User: What chemical problem does this site on the Erythrobacter immunity protein Imm1 pose for an antibody Fv?

Model: The site mixes strands and loops, with nonpolar side chains lying beside charged ones. A binder has to cover the former without leaving the latter buried and unpaired. All structures and binding outcomes here come from computation, not measurement.

User: The target is MSGFHSTLLLGGRPIDAVALREAIVAGSCRELQPGDYGTLQFADNGGERRTLMIEAIGGHGFSLAYDIYSQQQPMANSMWYSQGKEHAEGWLESDAEATVPASSLVSGEEAVRAIAEFLNCPVAAPASLAWTDSNNLEWPEVF

The starting Fv is VH: EVQLVESGGGLVKPGGSLKLSCAASGFTSPYAWLSWVRQTPEKRLEWVAMIKYLSSKTYYPDSVKGRFTISRDNAKNTLYLQMSSLRSEDTAMYYCARWDRLWPEEYWGQGTLVTVSA VL: DIQMTQSPASQSASLGESVTITCLASQTIGYFLAWYQQKPGKSPQLLIYAAEVLEDGVPSRFSGSGSGTKFSFKISSLQAEDFVSYYCQQDKKKPWTFGGGTKLEIK

The predicted pose of the binder on its target:
């Protein structure tokens, strides 16, 4: 689990990446619960960073974002949102007050599967979900 | 990388007004919060204004509510703090700060001094 | 707004000793509590978040504990560079609020 960082809160309690992986493997974490959210990040020694952002939307599901940061190849830098099964338009505010696409909403089980995939291979977007480039989304005008 | 530079501090009389600016550079994400934090001469720290990036959502403590207004100009990548009805207890070093769950480090500027004195 | 009551306001100690700083929240904040260090002339730096999680690069002699309304911050085996100021902060509810601070002085 070298290179991983977690700010994930499960049931309001912090969990590190090692403990999270163990809980998933043991079957004690099969889905996220309402109010679970946070960030998993992988960084290597070469200036590469991969981040999985997890936002809870009040018992309705979760929005995931996969961020690619490369110091050496900044043109590859991008952020991708999970693509839910339904064609939803517009924007939602997460419990943690982030603005996320309504189309990004996935289930707590889908979120845990994506988390397990990220912990196993952070340099690839979790394969169990489809992903949409944030640059292809029309973000709300604010202020 | 990410740099935050405050300006606009100075000496002002009680009841006066002042507008602070914070020029930002570097990456900002939909998960960012931008803020002003002050430190008094007695070394007390206060978050005096917070604004969500890509939103009009703002928060103020009771101590400044109704007197301070945070705003953002996205085209200029600049954060503002409009202060009015200033009091001697508003004397402080004012920092601009950014918190972003995508970016692990918190970023703080160097501060700009506001002195409210007759 | 959530009030954070931090104690003590100042503390004297010798090198190699241990100190404990306490913060009380006026309402439950779960684990949403951070600890900052501030060196003279510098902005505050995050040491601990989520009540107990050390930021990268923070020495293991620093620790935090607690949940709900009562939190503790401990420095074991004090080093010369540790004699600076420390603040708690809740980040449960915006606007975030700081404790009053603790200045740690060498005997």
């Amino acid at each position: 689990m070298s290179g991983f960082h977690s700010t994930l809160l499960l049931g309001g309690r912090p969990i590190d990446a090692v403990a999270l992986r163990e809980a998933i493997v043991a079957g004690s974490c099969r889905e996220l619960q309402p109010g679970d959210y946070g960030t998993l990040q992988f960084a290597d020694n070469g200036g590469e960073r991969r981040t999985l952002m997890i936002e809870a939307i009040g018992g309705h599901g979760f929005s995931l974002a996969y961020d690619i940061y490369s110091q050496q190849q900044p043109m590859a830098n991008s952020m991708w949102y999970s693509q839910g099964k339904e064609h939803a338009e517009g924007w939602l505010e997460s419990d943690a007050e982030a603005t996320v696409p309504a189309s990004s909403l996935v289930s707590g089980e889908e979120a845990v599967r994506a988390i397990a995939e990220f912990l196993n291979c952070p340099v690839a977007a979790p394969a169990s979900l489809a992903w949409t480039d944030s640059n292809n989304l029309e973000w709300p005008e604010v202020f | 990388e990410v740099q935050l530079v405050e300006s606009g501090g100075g000496l002002v009389k009680p009841g006066g007004s002042l507008k602070l600016s914070c020029a930002a550079s570097g990456f900002t994400s939909p998960y960012a919060w931008l803020s002003w934090v002050r430190q008094t001469p007695e070394k007390r720290l206060e978050w005096v204004a917070m604004i969500k990036y890509l939103s009009s959502k703002t928060y103020y403590p009771d101590s400044v509510k109704g007197r301070f207004t945070i705003s953002r100009d996205n085209a200029k990548n600049t954060l503002y703090l409009q202060m009015s009805s200033l009091r001697s207890e508003d004397t402080a070093m004012y920092y601009c700060a950014r918190w972003d769950r995508l970016w692990p480090e918190e970023y703080w500027g160097q501060g700009t001094l506001v002195t409210v004195s007759a | 707004d959530i009030q954070m009551t931090q104690s003590p306001a100042s503390q004297s100690a010798s090198l190699g000793e241990s100190v404990t700083i306490t913060c009380l929240a006026s309402q439950t904040i779960g684990y949403f509590l951070a600890w900052y260090q501030q060196k003279p002339g510098k902005s505050p730096q995050l040491l601990i978040y989520a009540a107990e999680v050390l930021e990268d690069g923070v020495p293991s002699r620093f620790s935090g504990s607690g949940s709900g309304t009562k939190f503790s911050f401990k420095i074991s085996s004090l080093q010369a560079e540790d004699f600076v100021s420390y603040y708690c902060q809740q980040d449960k509810k915006k606007p975030w609020t700081f404790g009053g601070g603790t200045k740690l002085e060498i005997k």

How are residues and candidates tracked?

Model: Numbering is sequential along each chain. Antibody residues are marked heavy or light, and the rest belong to the target. Each candidate is built on and compared with the reference, the best design so far.

User: What happens with asparagine in place of heavy Ser56 and aspartate in place of heavy Leu102?

Model: The candidate scores far below the reference. Heavy Ser56 only grazes Val142 and Phe143, but heavy Leu102, in CDR-H3, rests against Thr51, Met53, Asp67 and Met79. Aspartate would plausibly bury a charge beside Asp67, though the mutant has no reliable pose to confirm this.

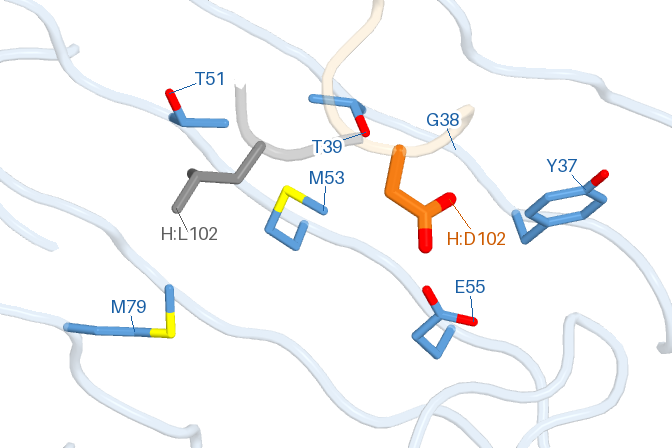
Aspartate (orange) in place of heavy Leu102 (gray), overlaid on the earlier pose near target Thr51, Met53 and Met79 (blue). Here and below, any dashes link polar atoms that lie close in one sampled model; some don't hold up in repeat predictions, and the text doesn't count them.

User: And phenylalanine in place of heavy Tyr31, with arginine in place of heavy Tyr59?

Model: This is a much poorer predicted binder, with no dependable placement. In the reference, heavy Tyr31 of CDR-H1 lies against Met53, Glu55, Met79, Tyr81 and Ala98 and hydrogen-bonds to Tyr81, while heavy Tyr59 of CDR-H2 contacts and hydrogen-bonds to Glu97. Both hydroxyls disappear, and either loss could matter.

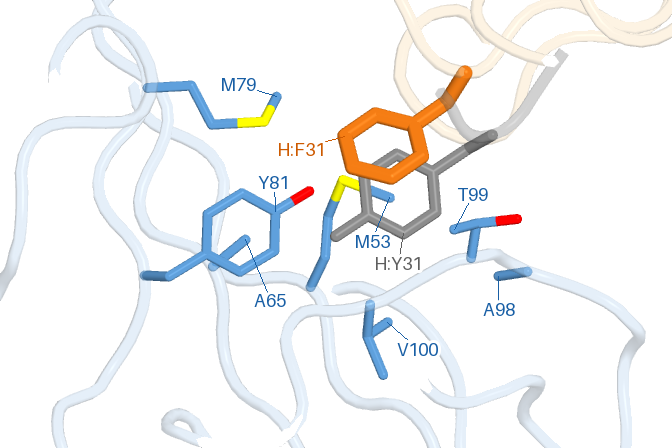
Phenylalanine in place of heavy Tyr31, near Met53, Met79 and Tyr81.

User: What about tyrosine in place of heavy Ser55 and serine in place of light Asp56?

Model: The pair is computed to be favorable and becomes the reference. Heavy Ser55 merely brushes Val142 and Phe143, whereas the tyrosine settles against Thr99 and Pro140. Heavy Lys52 also trades packing against Glu97 for a salt bridge to Glu93. The light mutation removes only a faint touch on His5, so the added ring is the likelier cause, although it is not tested alone.

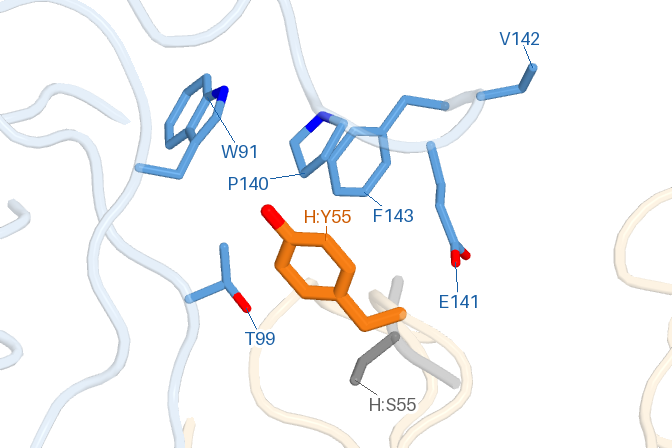
Tyrosine in place of heavy Ser55, near Thr99, Pro140 and Val142.

User: How does phenylalanine in place of heavy Tyr55 fare, with glycine in place of heavy Tyr59?

Model: It scores far below the reference. Phenylalanine keeps Thr99 and Pro140 and adds Trp91, but glycine gives up both the hydrogen bond and the packing with Glu97. That suggests the damage lies at heavy position 59.

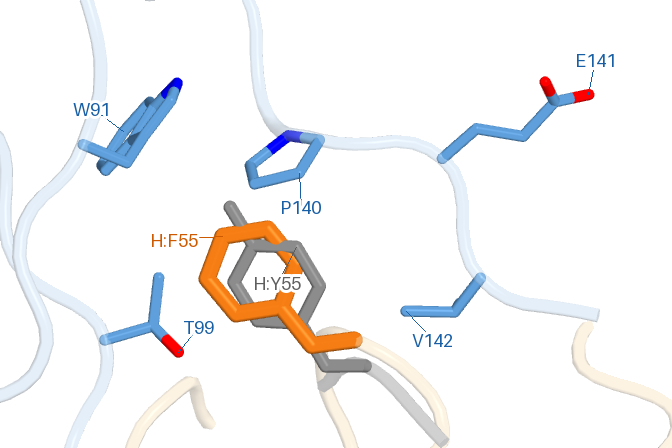
Phenylalanine in place of heavy Tyr55, near Trp91, Thr99 and Pro140.

User: Suppose we put leucine in place of heavy Lys52 and glycine in place of heavy Leu54?

Model: That is computed to be strongly unfavorable, and no trustworthy pose emerges. The lysine pairs with Glu93 and hydrogen-bonds to Thr99 and the Glu97 backbone, none of which a leucine side chain can do. Glycine, meanwhile, lacks the side chain that covers Thr99 and Trp139.

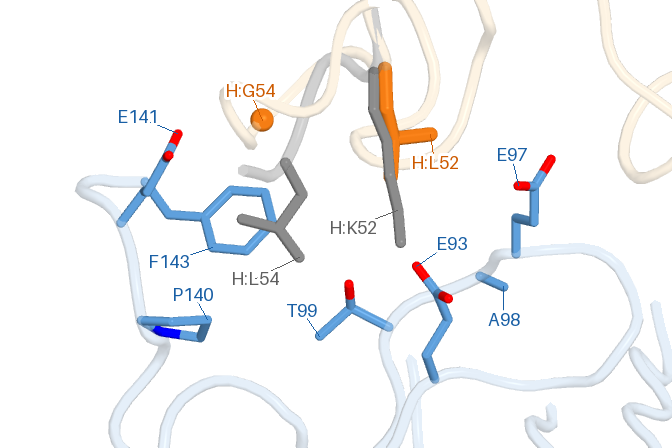
Leucine in place of heavy Lys52 and glycine in place of heavy Leu54, overlaid on the earlier pose near Glu93, Glu97 and Thr99.

User: What of asparagine in place of heavy Leu102 and glutamate in place of light Tyr31?

Model: The result is a far poorer predicted binder, whose position is uncertain. Asparagine is close to leucine in size but probably too polar for the methionine patch. Glutamate might pair with Arg13, yet it removes a CDR-L1 tyrosine that already hydrogen-bonds to that residue and leans on both it and Pro14.

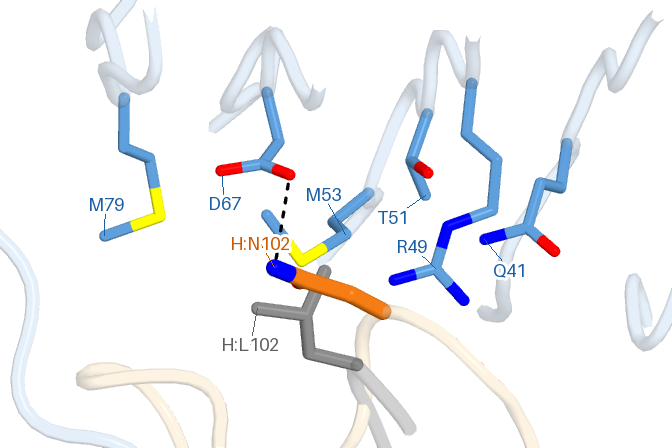
Asparagine in place of heavy Leu102, near Thr51, Met53, Asp67 and Met79.

User: And arginine in place of heavy Trp33, plus tyrosine in place of light Glu52?

Model: These score well below the reference, a large drop. The tyrosine keeps glutamate's contact with Pro14 and adds a hydrogen bond to its backbone. But heavy Trp33 rests on Glu97, and arginine finds no lasting partner despite its complementary charge. Heavy Lys57 and heavy Tyr59 lose their bonds to Glu97, and heavy Arg101 leaves Tyr37, so the tryptophan may help organize its neighbors.

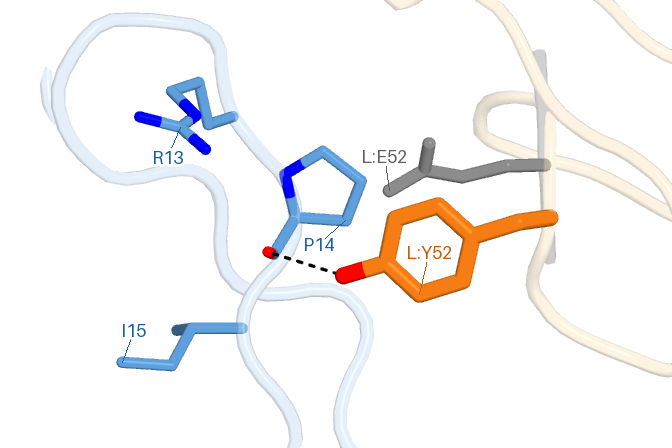
Tyrosine in place of light Glu52, near Arg13 and Pro14.

User: What does lysine in place of heavy Tyr53 do, alongside tryptophan in place of heavy Leu102?

Model: The combination is computed to be highly unfavorable. Heavy Tyr53 has no stable target contact in this reference, while heavy Leu102 fits against Thr51, Met53, Asp67 and Met79. Tryptophan may be too bulky there, but without a credible pose, and with lysine also introduced, that remains an inference.

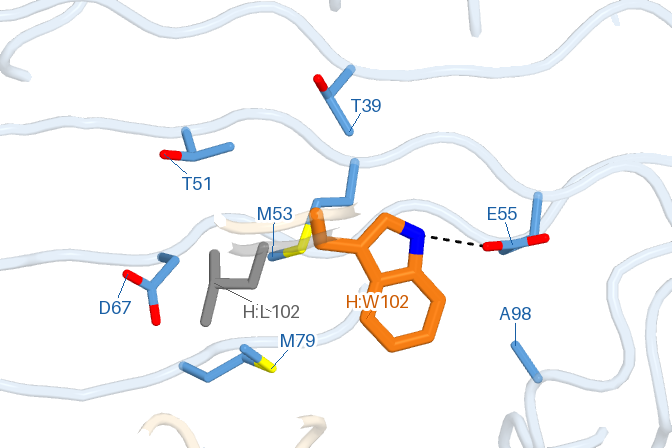
Tryptophan in place of heavy Leu102, near Thr51, Met53 and Met79.

User: How about valine in place of heavy Leu54 and asparagine in place of light Phe32?

Model: This is a better predicted binder, and both mutations carry forward into the reference. Valine keeps Thr99 and Trp139 and adds Pro140, perhaps because a shorter branched side chain sits more snugly. Asparagine only skims Leu9 and Tyr37, which the phenylalanine covers, while light Tyr31 gains contact with Gly12. Neither mutation can be credited alone.

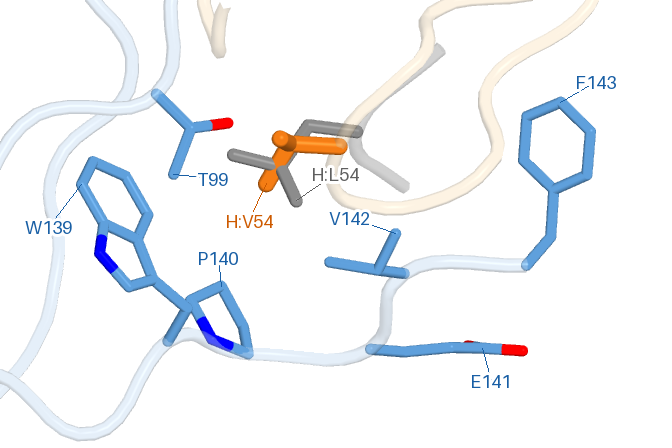
Valine in place of heavy Leu54, near Thr99, Trp139 and Pro140.

User: And tyrosine in place of heavy Leu34, with histidine in place of heavy Lys57?

Model: The candidate scores below the reference. Heavy position 34 has no persistent target contact either way. Heavy Lys57 forms salt bridges to Glu93 and Glu97, whereas histidine, shorter and mostly neutral, scarcely reaches Glu93. Heavy Tyr59 also stops packing against Glu97. Weaker charge pairing is a likely explanation.

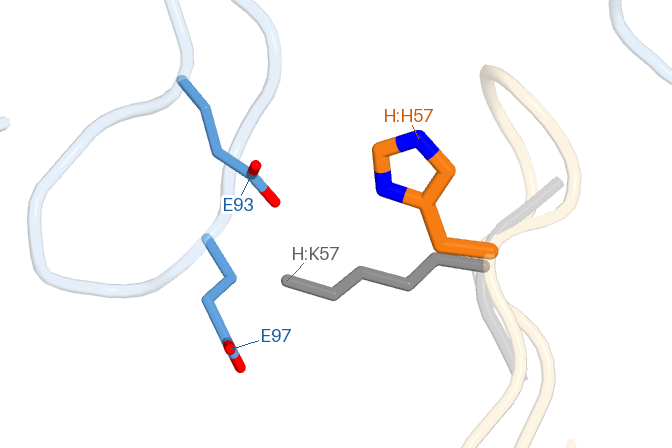
Histidine in place of heavy Lys57, near Glu93 and Glu97.

User: What follows from leucine in place of heavy Ser56 and glutamine in place of heavy Tyr59?

Model: They give a poorer predicted binder. The serine now sits against Phe143, while leucine only brushes it and Glu141. Glutamine preserves the hydrogen bond to Glu97 but not the packing, so the ring may matter too. Heavy Tyr55 picks up contact with Thr99, evidently not enough to compensate.

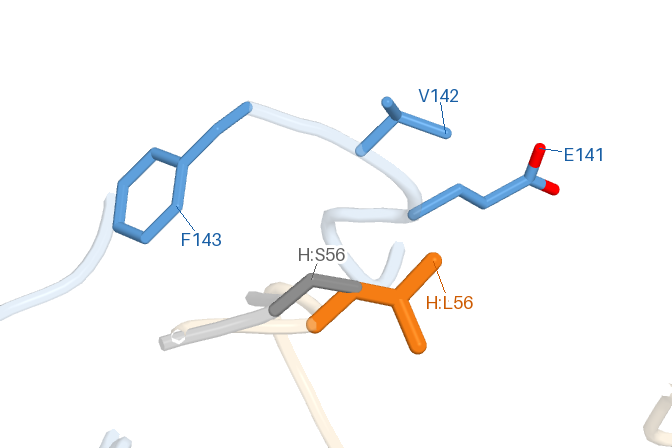
Leucine in place of heavy Ser56, near Glu141 and Phe143.

User: What about arginine in place of both heavy Lys52 and heavy Lys57?

Model: That is computed to be very unfavorable. Heavy Arg52 keeps lysine's hydrogen bonds but loses the Glu93 salt bridge, and heavy Arg57 pairs with Glu93 but no longer Glu97. Heavy Val54 also slips off Thr99 and Pro140. The charge is unchanged, so the broader guanidinium groups probably fit less well.

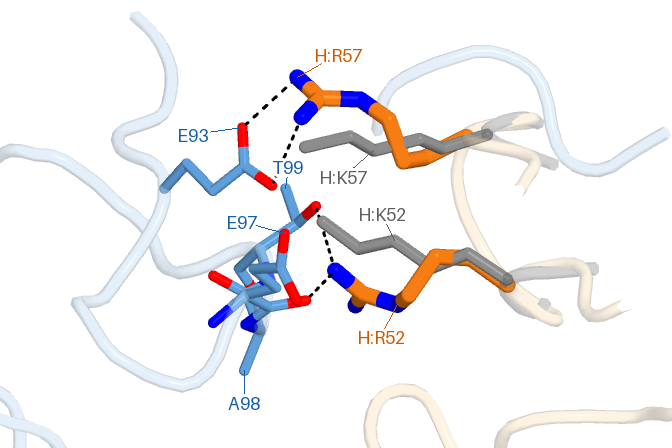
Arginine in place of heavy Lys52 and heavy Lys57, near Glu93, Glu97 and Thr99.

User: And tryptophan in place of heavy Ile51, with histidine in place of heavy Pro104?

Model: The pair scores far below the reference. Tryptophan reaches Val142 and Phe143 from a previously uninvolved position, histidine trades proline's glancing contacts with Gln41 and Arg49 for Thr7, and heavy Leu102 gains Met79. These contacts do not explain the drop; distorted antibody loops are one possibility.

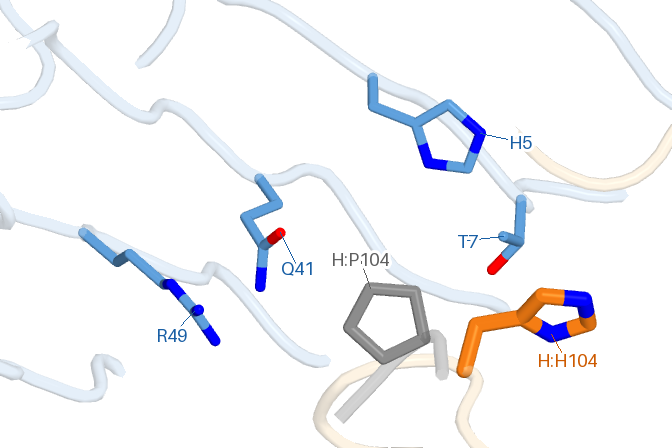
Histidine in place of heavy Pro104, near Thr7, Gln41 and Arg49.

User: What happens with alanine in place of heavy Val54 and phenylalanine in place of heavy Trp103?

Model: This is a much poorer predicted binder, with no convincing pose. Valine contacts Thr99, Trp139 and Pro140, and the CDR-H3 tryptophan lies against Arg49 and Tyr69. Both replacements are smaller and presumably leave surface uncovered.

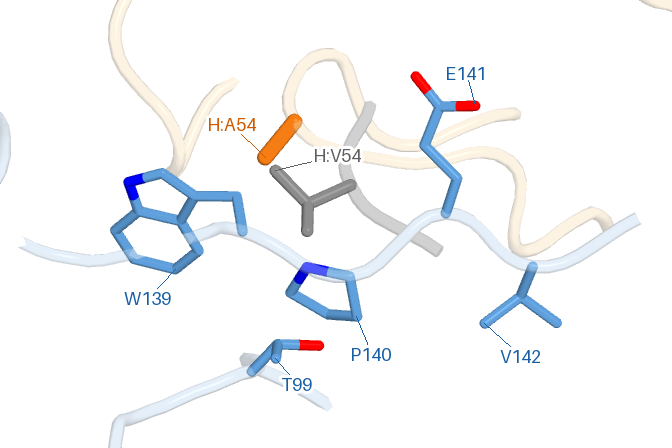
Alanine in place of heavy Val54, near Thr99, Trp139 and Pro140.

User: Which design comes out best overall?

Model: The one carrying heavy Val54, heavy Tyr55, light Asn32 and light Ser56. It is a far better predicted binder than the start, with a confidently modelled interface.

Its sequence is VH: EVQLVESGGGLVKPGGSLKLSCAASGFTSPYAWLSWVRQTPEKRLEWVAMIKYVYSKTYYPDSVKGRFTISRDNAKNTLYLQMSSLRSEDTAMYYCARWDRLWPEEYWGQGTLVTVSA VL: DIQMTQSPASQSASLGESVTITCLASQTIGYNLAWYQQKPGKSPQLLIYAAEVLESGVPSRFSGSGSGTKFSFKISSLQAEDFVSYYCQQDKKKPWTFGGGTKLEIK

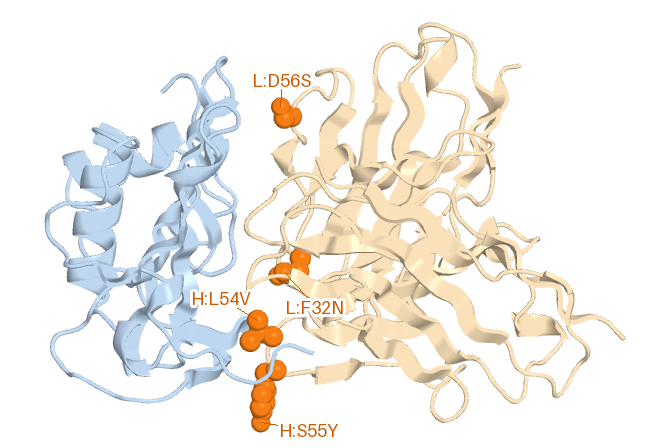
The final complex, with the target pale blue, the binder pale orange and side chains that differ from the start as orange spheres.

User: So what does this target want from a binder?

Model: With the caution that mutations come in pairs, the predictions favor lysines at heavy 52 and 57 facing Glu93 and Glu97, supported by heavy Tyr59 and possibly heavy Trp33. Around Met53, they favor a medium nonpolar leucine at heavy 102 and tyrosine at heavy 31, while the unvaried heavy Arg101 pairs with Glu55. Beside the target's C-terminal loop, they favor compact valine at heavy 54, an aromatic ring at heavy 55 and small serine at heavy 56. Heavy Trp103 covers Arg49 and Tyr69, and light Tyr31 holds Arg13 and Pro14.

They argue against polar or bulky residues at heavy 102, shrinking heavy 54 below valine, removing the ring at heavy 59, and treating arginine or histidine as equivalent to lysine.